Side-chain swaps in a minibinder designed against Pseudomonas RraA

The target was the ribonuclease E activity regulator RraA from an unclassified Pseudomonas.

Target sequence: MNTPTADLCDAHDAGQGQGELMILPGEWRWFGQERSFSGPVSTVETGGSNYHIRQALAEPGAGRVLLIDAQGDQRACIGENLALLARRNGWAGVVVRGNLRDAAQLKDISLGVVALGTWPARTENNEGGRRDVPVLLENRPILPGDVVCADEDGVLILRHR

Starting minibinder: MSEEEERIERLKELLEKLKEQAKKEGVSLKEALKNLTIMKFDDDGKPMYVIALKTKDGYDDVDVPEETGKKLEKEVEEILKQ

Backbone model:
């Protein structure tokens, strides 16, 4: 069982632990079966396309979490097929700062999936965006290799210094 | 040493690592700069910059004051124009 995010925040407030802790704000909605997950982050900025999401999730996940910044695009950047790919390849979860689709089907997938909302139409699928780069979310930097910890209370980024 | 002085020293070390990457890989500094990210952010109302260098093991990074980050950003822009 992963350490609860609330306990991590308490420990950080007490001066315990190393590095920086960021609470990633948002009204996170849970879509996959796993309601607690953690792992080293890999990043994608979509640029209006699911191209780099598809490429990343096709790789062995090795317990990583894919952090997706949809950059204000309302369209869904993942759905059932990409979530199944993530599970097959050993990803611990996916954090979507943006929208997804196939919410009803995602409930049956043993994967951590959180997003800000849903949209029935998808992004483009041709080349666009960037992967494995530092991203700026809520005016805070998140680097590949930072650790995501997520549960029903929220999503934390732990930046090792 | 103050916290700001420590950050500046870490920046120097990070930039030396970038130069070493360029030499080891036999590429120009301009090409090596593709591994360097300079990103402005807001630390509770205080503007800061993160300087992040991609390495084989992930990223090495340091946060620096706005003035330092802007200066570096301009220097990198000049190199990339060449």
């Amino acid at each position: 069982m992963n350490t609860p995010t609330a306990d991590l925040c308490d420990a950080h407030d007490a001066g315990q632990g190393q590095g920086e802790l960021m609470i990633l704000p948002g009204e996170w909605r849970w879509f996959g079966q796993e309601r607690s997950f953690s792992g080293p982050v890999s990043t994608v900025e979509t640029g209006g396309s699911n191209y780099h999401i598809r490429q990343a999730l096709a790789e062995p996940g090795a317990g990583r979490v894919l952090l997706i910044d949809a950059q204000g695009d309302q369209r869904a950047c993942i759905g059932e097929n990409l979530a199944l790919l993530a599970r097959r390849n050993g990803w611990a979860g996916v954090v979507v700062r943006g929208n997804l689709r196939d919410a009803a089907q995602l409930k049956d997938i043993s994967l951590g999936v959180v997003a800000l909302g849903t949209w029935p139409a998808r992004t483009e699928n041709n080349e666009g965006g960037r992967r494995d780069v530092p991203v700026l979310l809520e005016n805070r930097p998140i680097l590949p290799g930072d650790v995501v910890c997520a549960d029903e209370d929220g999503v934390l980024i732990l930046r090792h210094r | 040493m103050s916290e700001e002085e420590e950050r500046i020293e870490r920046l120097k070390e990070l930039l030396e690592k970038l130069k070493e990457q360029a030499k080891k890989e036999g590429v120009s500094l301009k090409e090596a700069l593709k591994n360097l990210t300079i990103m402005k952010f807001d630390d509770d109302g205080k503007p800061m910059y993160v300087i992040a260098l991609k390495t084989k093991d992930g990223y090495d990074d340091v946060d620096v004051p706005e003035e330092t980050g802007k200066k570096l950003e301009k220097e990198v822009e000049e190199i990339l124009k060449q």

All structures here were modeled rather than measured, so every effect on binding is a prediction.

1. The swap Tyr59Phe was predicted to be harmful relative to the baseline, the best design so far, which was at this point the starting sequence. Tyr59, on the binder's third strand, had rested against target Pro134 and Pro144 and formed a hydrogen bond to the backbone of target Asp132. Phenylalanine kept the proline contacts but, lacking the hydroxyl, lost the bond with nothing to replace it, which probably explained the setback.

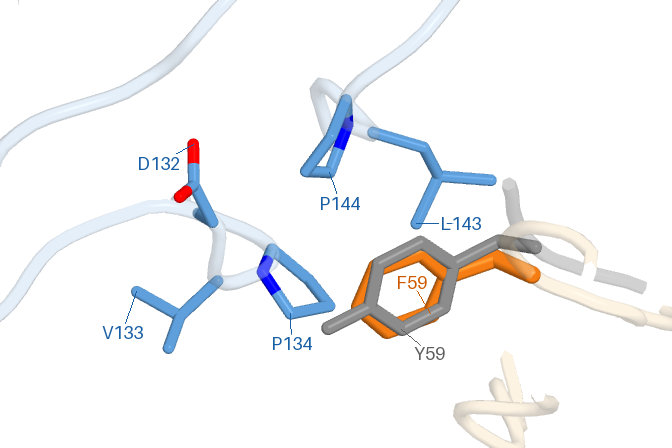
Tyr59Phe is shown near target Asp132, Pro134 and Pro144, with the old side chain gray, the new one orange and target residues blue. Throughout, dashed lines are the polar contacts of just the one model drawn; a bond that most other predictions lack is treated as absent in the text.

2. Lys40His and Phe41Asp, both on the binder's first strand, were together predicted to be very harmful. The mutant could not be placed reliably on the target. Lys40 had only grazed target Leu136, whereas Phe41 had lain against target Arg140 and Pro141. Trading that ring for a small charged group may have removed useful packing, although the two swaps could not be judged separately.

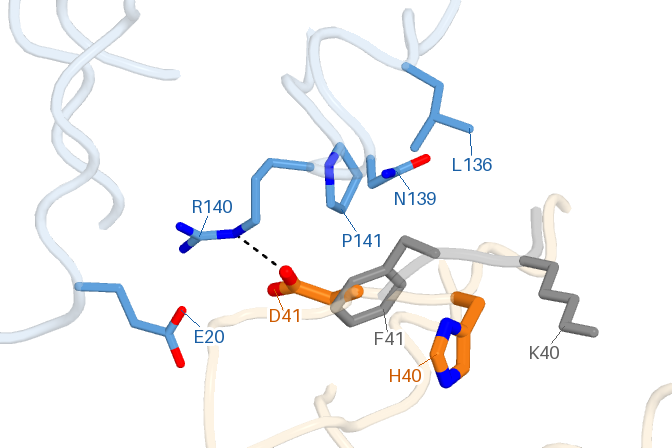
Phe41Asp and Lys40His are shown with target Leu136, Asn139, Arg140 and Pro141.

3. The mutant combining Arg7His and Tyr59Glu was also predicted to be very harmful, and it gave no dependable bound structure. Arg7, in the binder's first helix, had sat near the like charge of target Arg161. Any relief of that repulsion was apparently outweighed, perhaps because glutamate was a poor substitute for a ring between the nonpolar target residues Pro134 and Pro144.

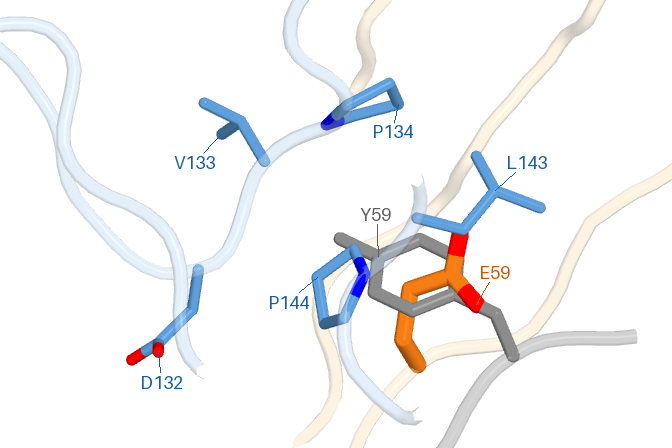
Tyr59Glu is shown with target Asp132, Pro134, Leu143 and Pro144.

4. Val50Phe, on the binder's second strand, was predicted to be helpful and became part of the baseline. Valine had reached only target Pro141, while phenylalanine also touched Leu143 and Arg159. The larger ring seemed to cover more of this mostly nonpolar patch, enough to offset the loss of a salt bridge between binder Asp63 and target Arg159.

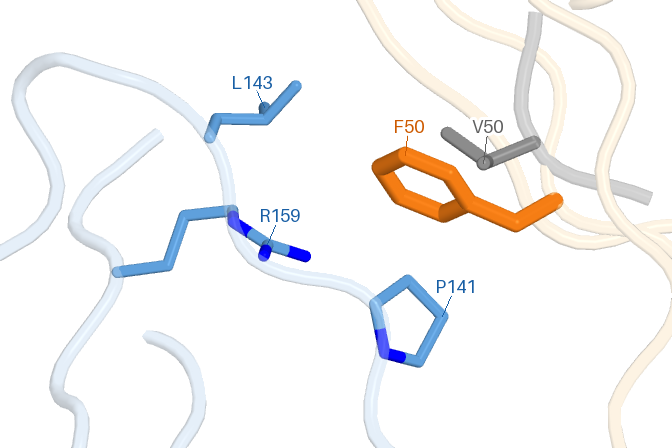
Val50Phe is shown beside target Pro141, Leu143 and Arg159.

5. Pairing Phe41Ala with Lys54Arg was predicted to be severely harmful. Alanine still touched target Pro141, but a methyl group offers far less surface than a ring. On the second strand, Arg54 lost the faint contact that lysine had made with target Asp132. Binder Asp42 gained a salt bridge to target Arg140, which did not rescue the mutant. Reduced packing at position 41 was a plausible, though unisolated, cause.

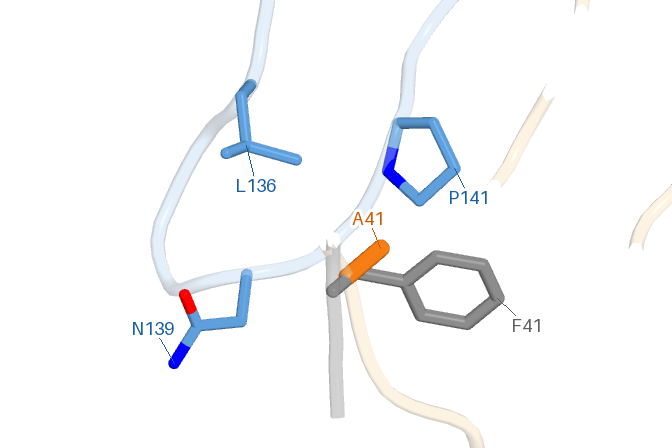
Phe41Ala is shown with target Leu136, Asn139 and Pro141.

6. Lys40Arg with Asp61Ile was predicted to be very harmful, leaving the binding position uncertain. In the baseline, Asp61 on the third strand had touched target Leu143 and formed salt bridges with target Arg159 and Arg161, though it also lay near the like charge of target Glu20. A wholly nonpolar residue may have suited these charged surroundings poorly, but a contribution from Arg40 could not be excluded.

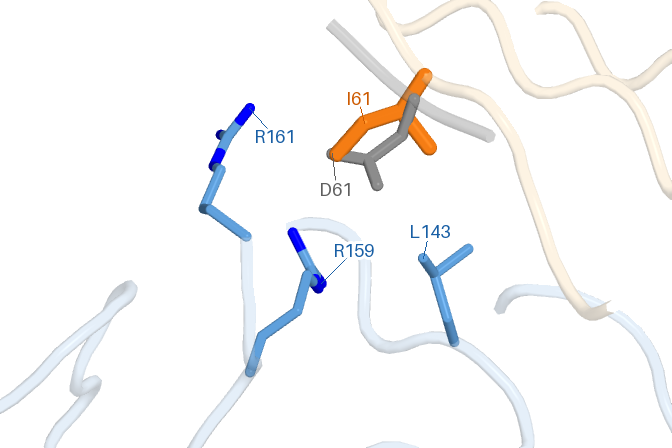
Asp61Ile is shown with target Leu143, Arg159 and Arg161.

7. Tyr59Trp and Asp61His were jointly predicted to be helpful, and both were carried forward. Tryptophan kept the baseline tyrosine's contacts with target Pro134, Leu143 and Pro144 but gave up the hydrogen bond to Asp132. Its broader ring may have compensated in a way that phenylalanine could not. Histidine lay against target Leu143 and Arg159, shedding both the salt bridges and the repulsion from Glu20. Elsewhere, binder Met39 reached target Pro141, and binder Asp63 was no longer close to target Glu20. Neither swap could be credited alone, but the salt bridges at position 61 appeared dispensable in this combination.

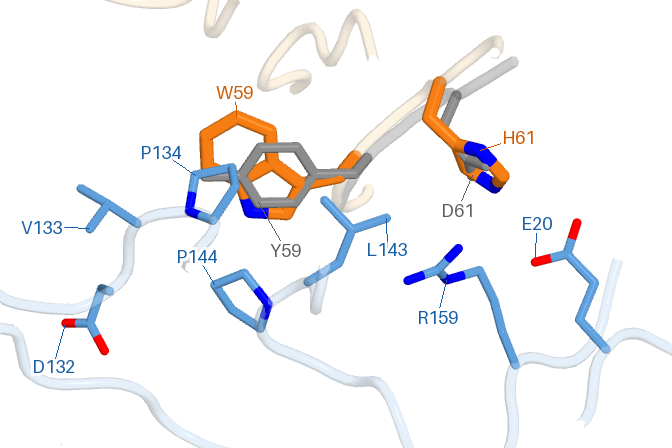
Tyr59Trp and Asp61His are shown with target Glu20, Asp132, Pro134, Leu143, Pro144 and Arg159.

8. On its own, Phe41Tyr was predicted to be harmless, with no clear gain, so the baseline stood. Either ring rested on target Pro141, and the added hydroxyl found no steady partner. Binder Asp63 again came near target Glu20, to little apparent effect.

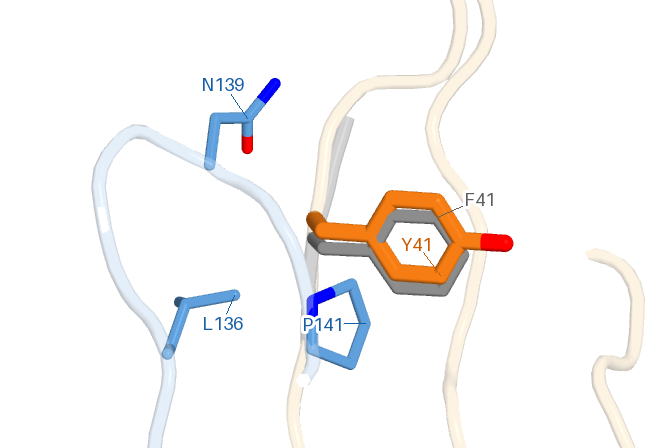
Phe41Tyr is shown with target Leu136, Asn139 and Pro141.

9. Phe50Leu was predicted to be severely harmful. Like the original valine, leucine touched only target Pro141, leaving Leu143 and Arg159 out of reach. Binder Trp59 also lost its contact with target Leu143. Nonpolar character alone thus seemed insufficient at position 50, where the reach of a ring appeared to matter.

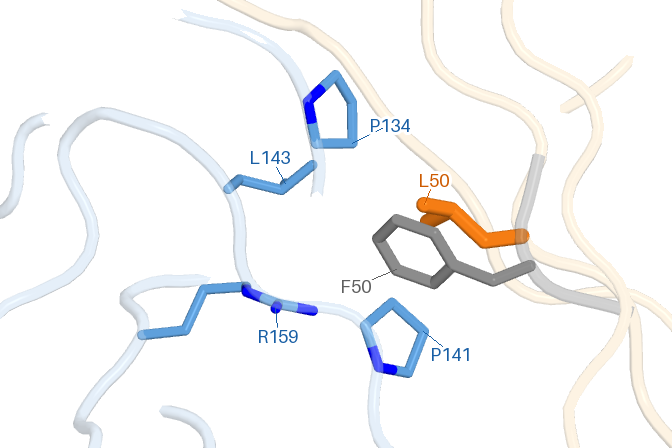
Phe50Leu is shown with target Pro134, Pro141, Leu143 and Arg159.

10. The combination of Lys40Val and Phe41Tyr was predicted to be helpful, and this mutant became the baseline. Valine, like lysine, merely brushed target Leu136, while Tyr41 now lay against target Asn139 as well as Pro141. Since Phe41Tyr alone had made little difference, the gain appeared to depend on Val40, by itself or together with the tyrosine. Valine favors strand conformations and may have steadied this part of the binder.

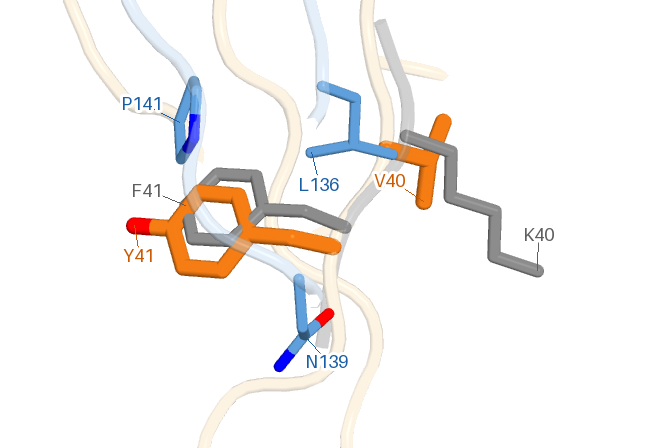
Phe41Tyr and Lys40Val are shown with target Leu136, Asn139 and Pro141.

11. Lys24Glu, a charge reversal in the binder's first helix, was predicted to be harmless but no improvement, and it was not kept. Neither side chain made lasting contact with the target.

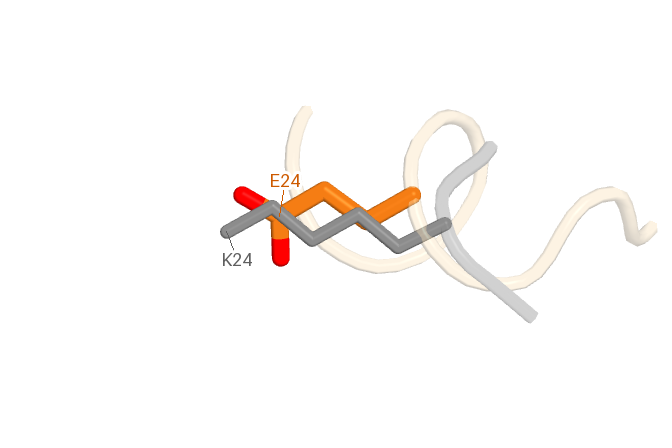
Lys24Glu is shown with no target residue near enough to be drawn.

12. Glu73Lys and Leu80Glu, in the binder's third helix, were likewise predicted to be harmless, and the baseline was unchanged. Both positions stayed off the interface before and after, which probably accounted for the tolerance.

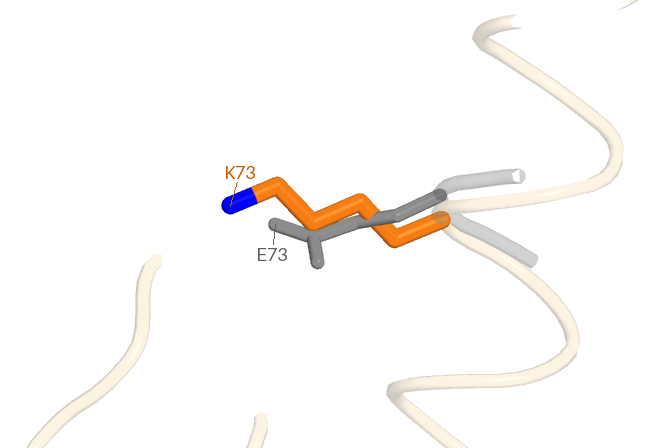
Glu73Lys is shown without target residues, none being close enough.

13. For Asp43Glu, the prediction was again harmless, and the swap was not adopted. Although it adjoined the first strand's contact residues, position 43 had no steady partner on the target with either acidic side chain.

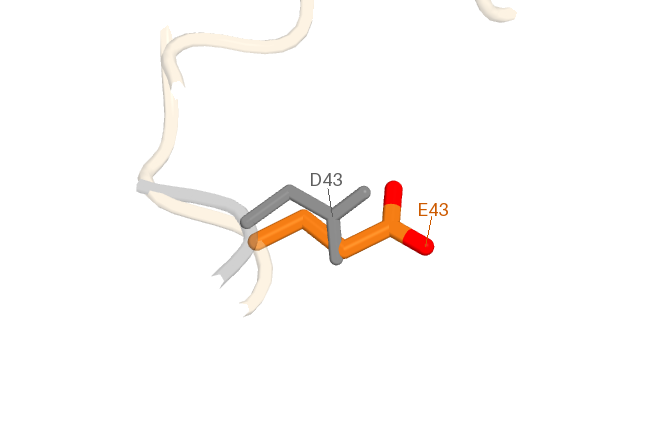
Asp43Glu is shown with no target residue within drawing range.

14. Asp42Glu together with Ala52Tyr was predicted to be very harmful, and no reliable complex emerged. Binder Asp42 had made a backbone hydrogen bond to target Asn139, which glutamate could in principle preserve. Ala52, on the second strand, had lightly touched target Pro134 and Leu143. Crowding by the much larger tyrosine was the likelier problem, although this mutant did not separate the two swaps.

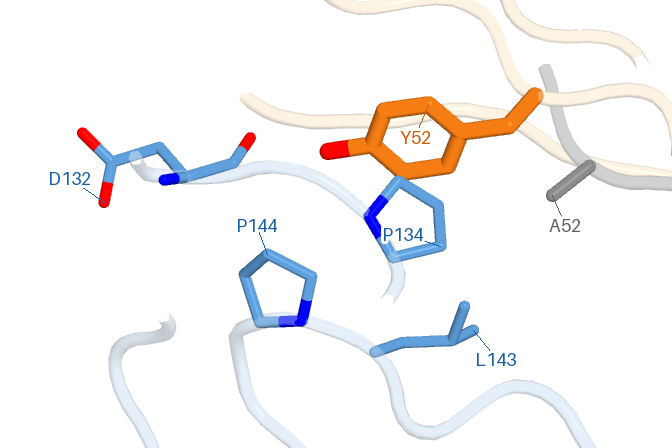
Ala52Tyr is shown with target Asp132, Pro134, Leu143 and Pro144.

15. Enlarging the ring with Phe50Trp was predicted to be harmful. Tryptophan kept target Pro141 and Leu143 and added Pro134, but lost Arg159, while binder Met39 lost its contact with target Pro141. The indole apparently sat differently and disturbed its neighbor, suggesting that phenylalanine was near the best size for this site.

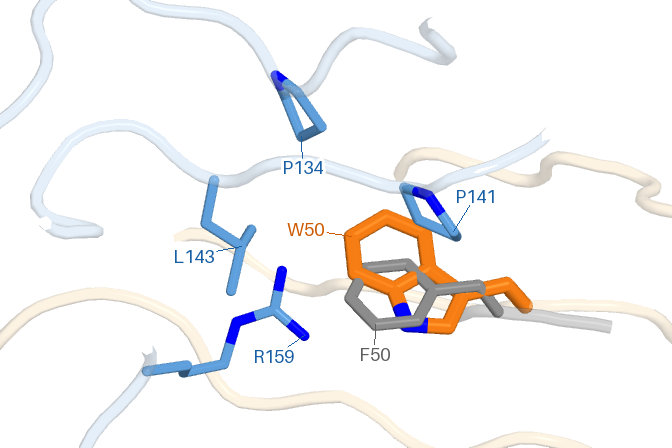
Phe50Trp is shown with target Pro134, Pro141, Leu143 and Arg159.

16. Ala52Tyr alone was predicted to be very harmful, again yielding no trustworthy bound structure. This swap was therefore sufficient to account for the loss in mutant 14. The slight contacts of alanine with target Pro134 and Leu143 probably marked a tight space rather than room for another ring.

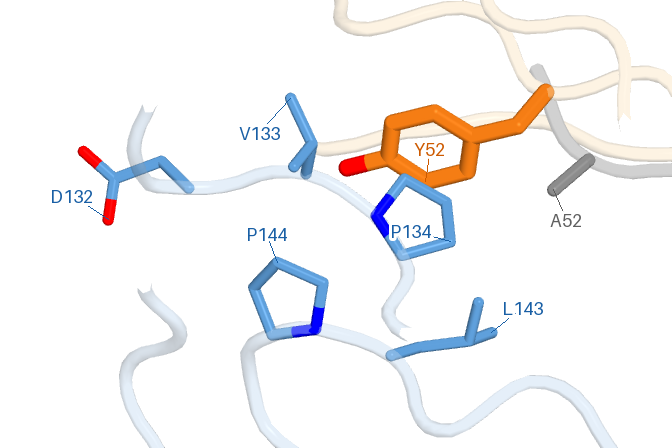
Ala52Tyr is shown with target Asp132, Val133, Pro134, Leu143 and Pro144.

The best design overall was mutant 10, which carried Lys40Val, Phe41Tyr, Val50Phe, Tyr59Trp and Asp61His. It was predicted to be far better than the starting design, and its interface was modeled with confidence.

Final minibinder: MSEEEERIERLKELLEKLKEQAKKEGVSLKEALKNLTIMVYDDDGKPMYFIALKTKDGWDHVDVPEETGKKLEKEVEEILKQ

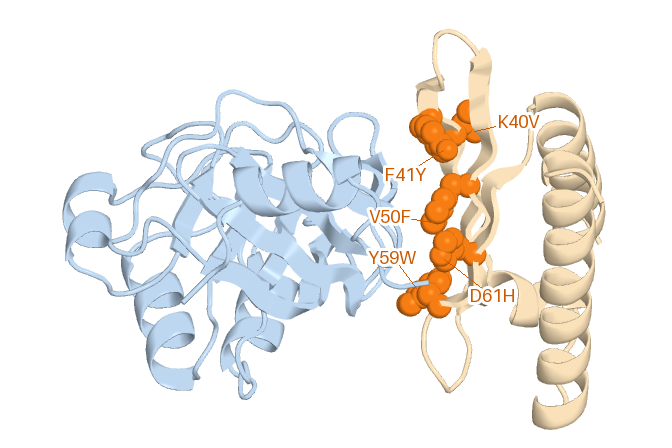
The final complex is shown with the target pale blue, the binder pale orange and the side chains that differ from the start as orange spheres.

Overall, the predictions favored a binder whose strands laid rings over the target's prolines and Leu143. They preferred phenylalanine at position 50, spanning target Pro141, Leu143 and Arg159, and tryptophan at 59, covering target Pro134, Leu143 and Pro144, paired with histidine at 61 against target Leu143 and Arg159. On the first strand they favored valine at 40 with tyrosine at 41, the latter on target Asn139 and Pro141. The unchanged residues completed the interface: Thr37 on target Pro134, Met39 across target Pro134 to Leu136 and Pro141, and Asp42 with its backbone hydrogen bond to target Asn139.

The predictions argued against bulk at binder position 52, valine, leucine or tryptophan at 50, and phenylalanine at 59. Less certainly, because they were tested only alongside other swaps, alanine or aspartate at 41, glutamate at 59 and isoleucine at 61 also appeared best avoided.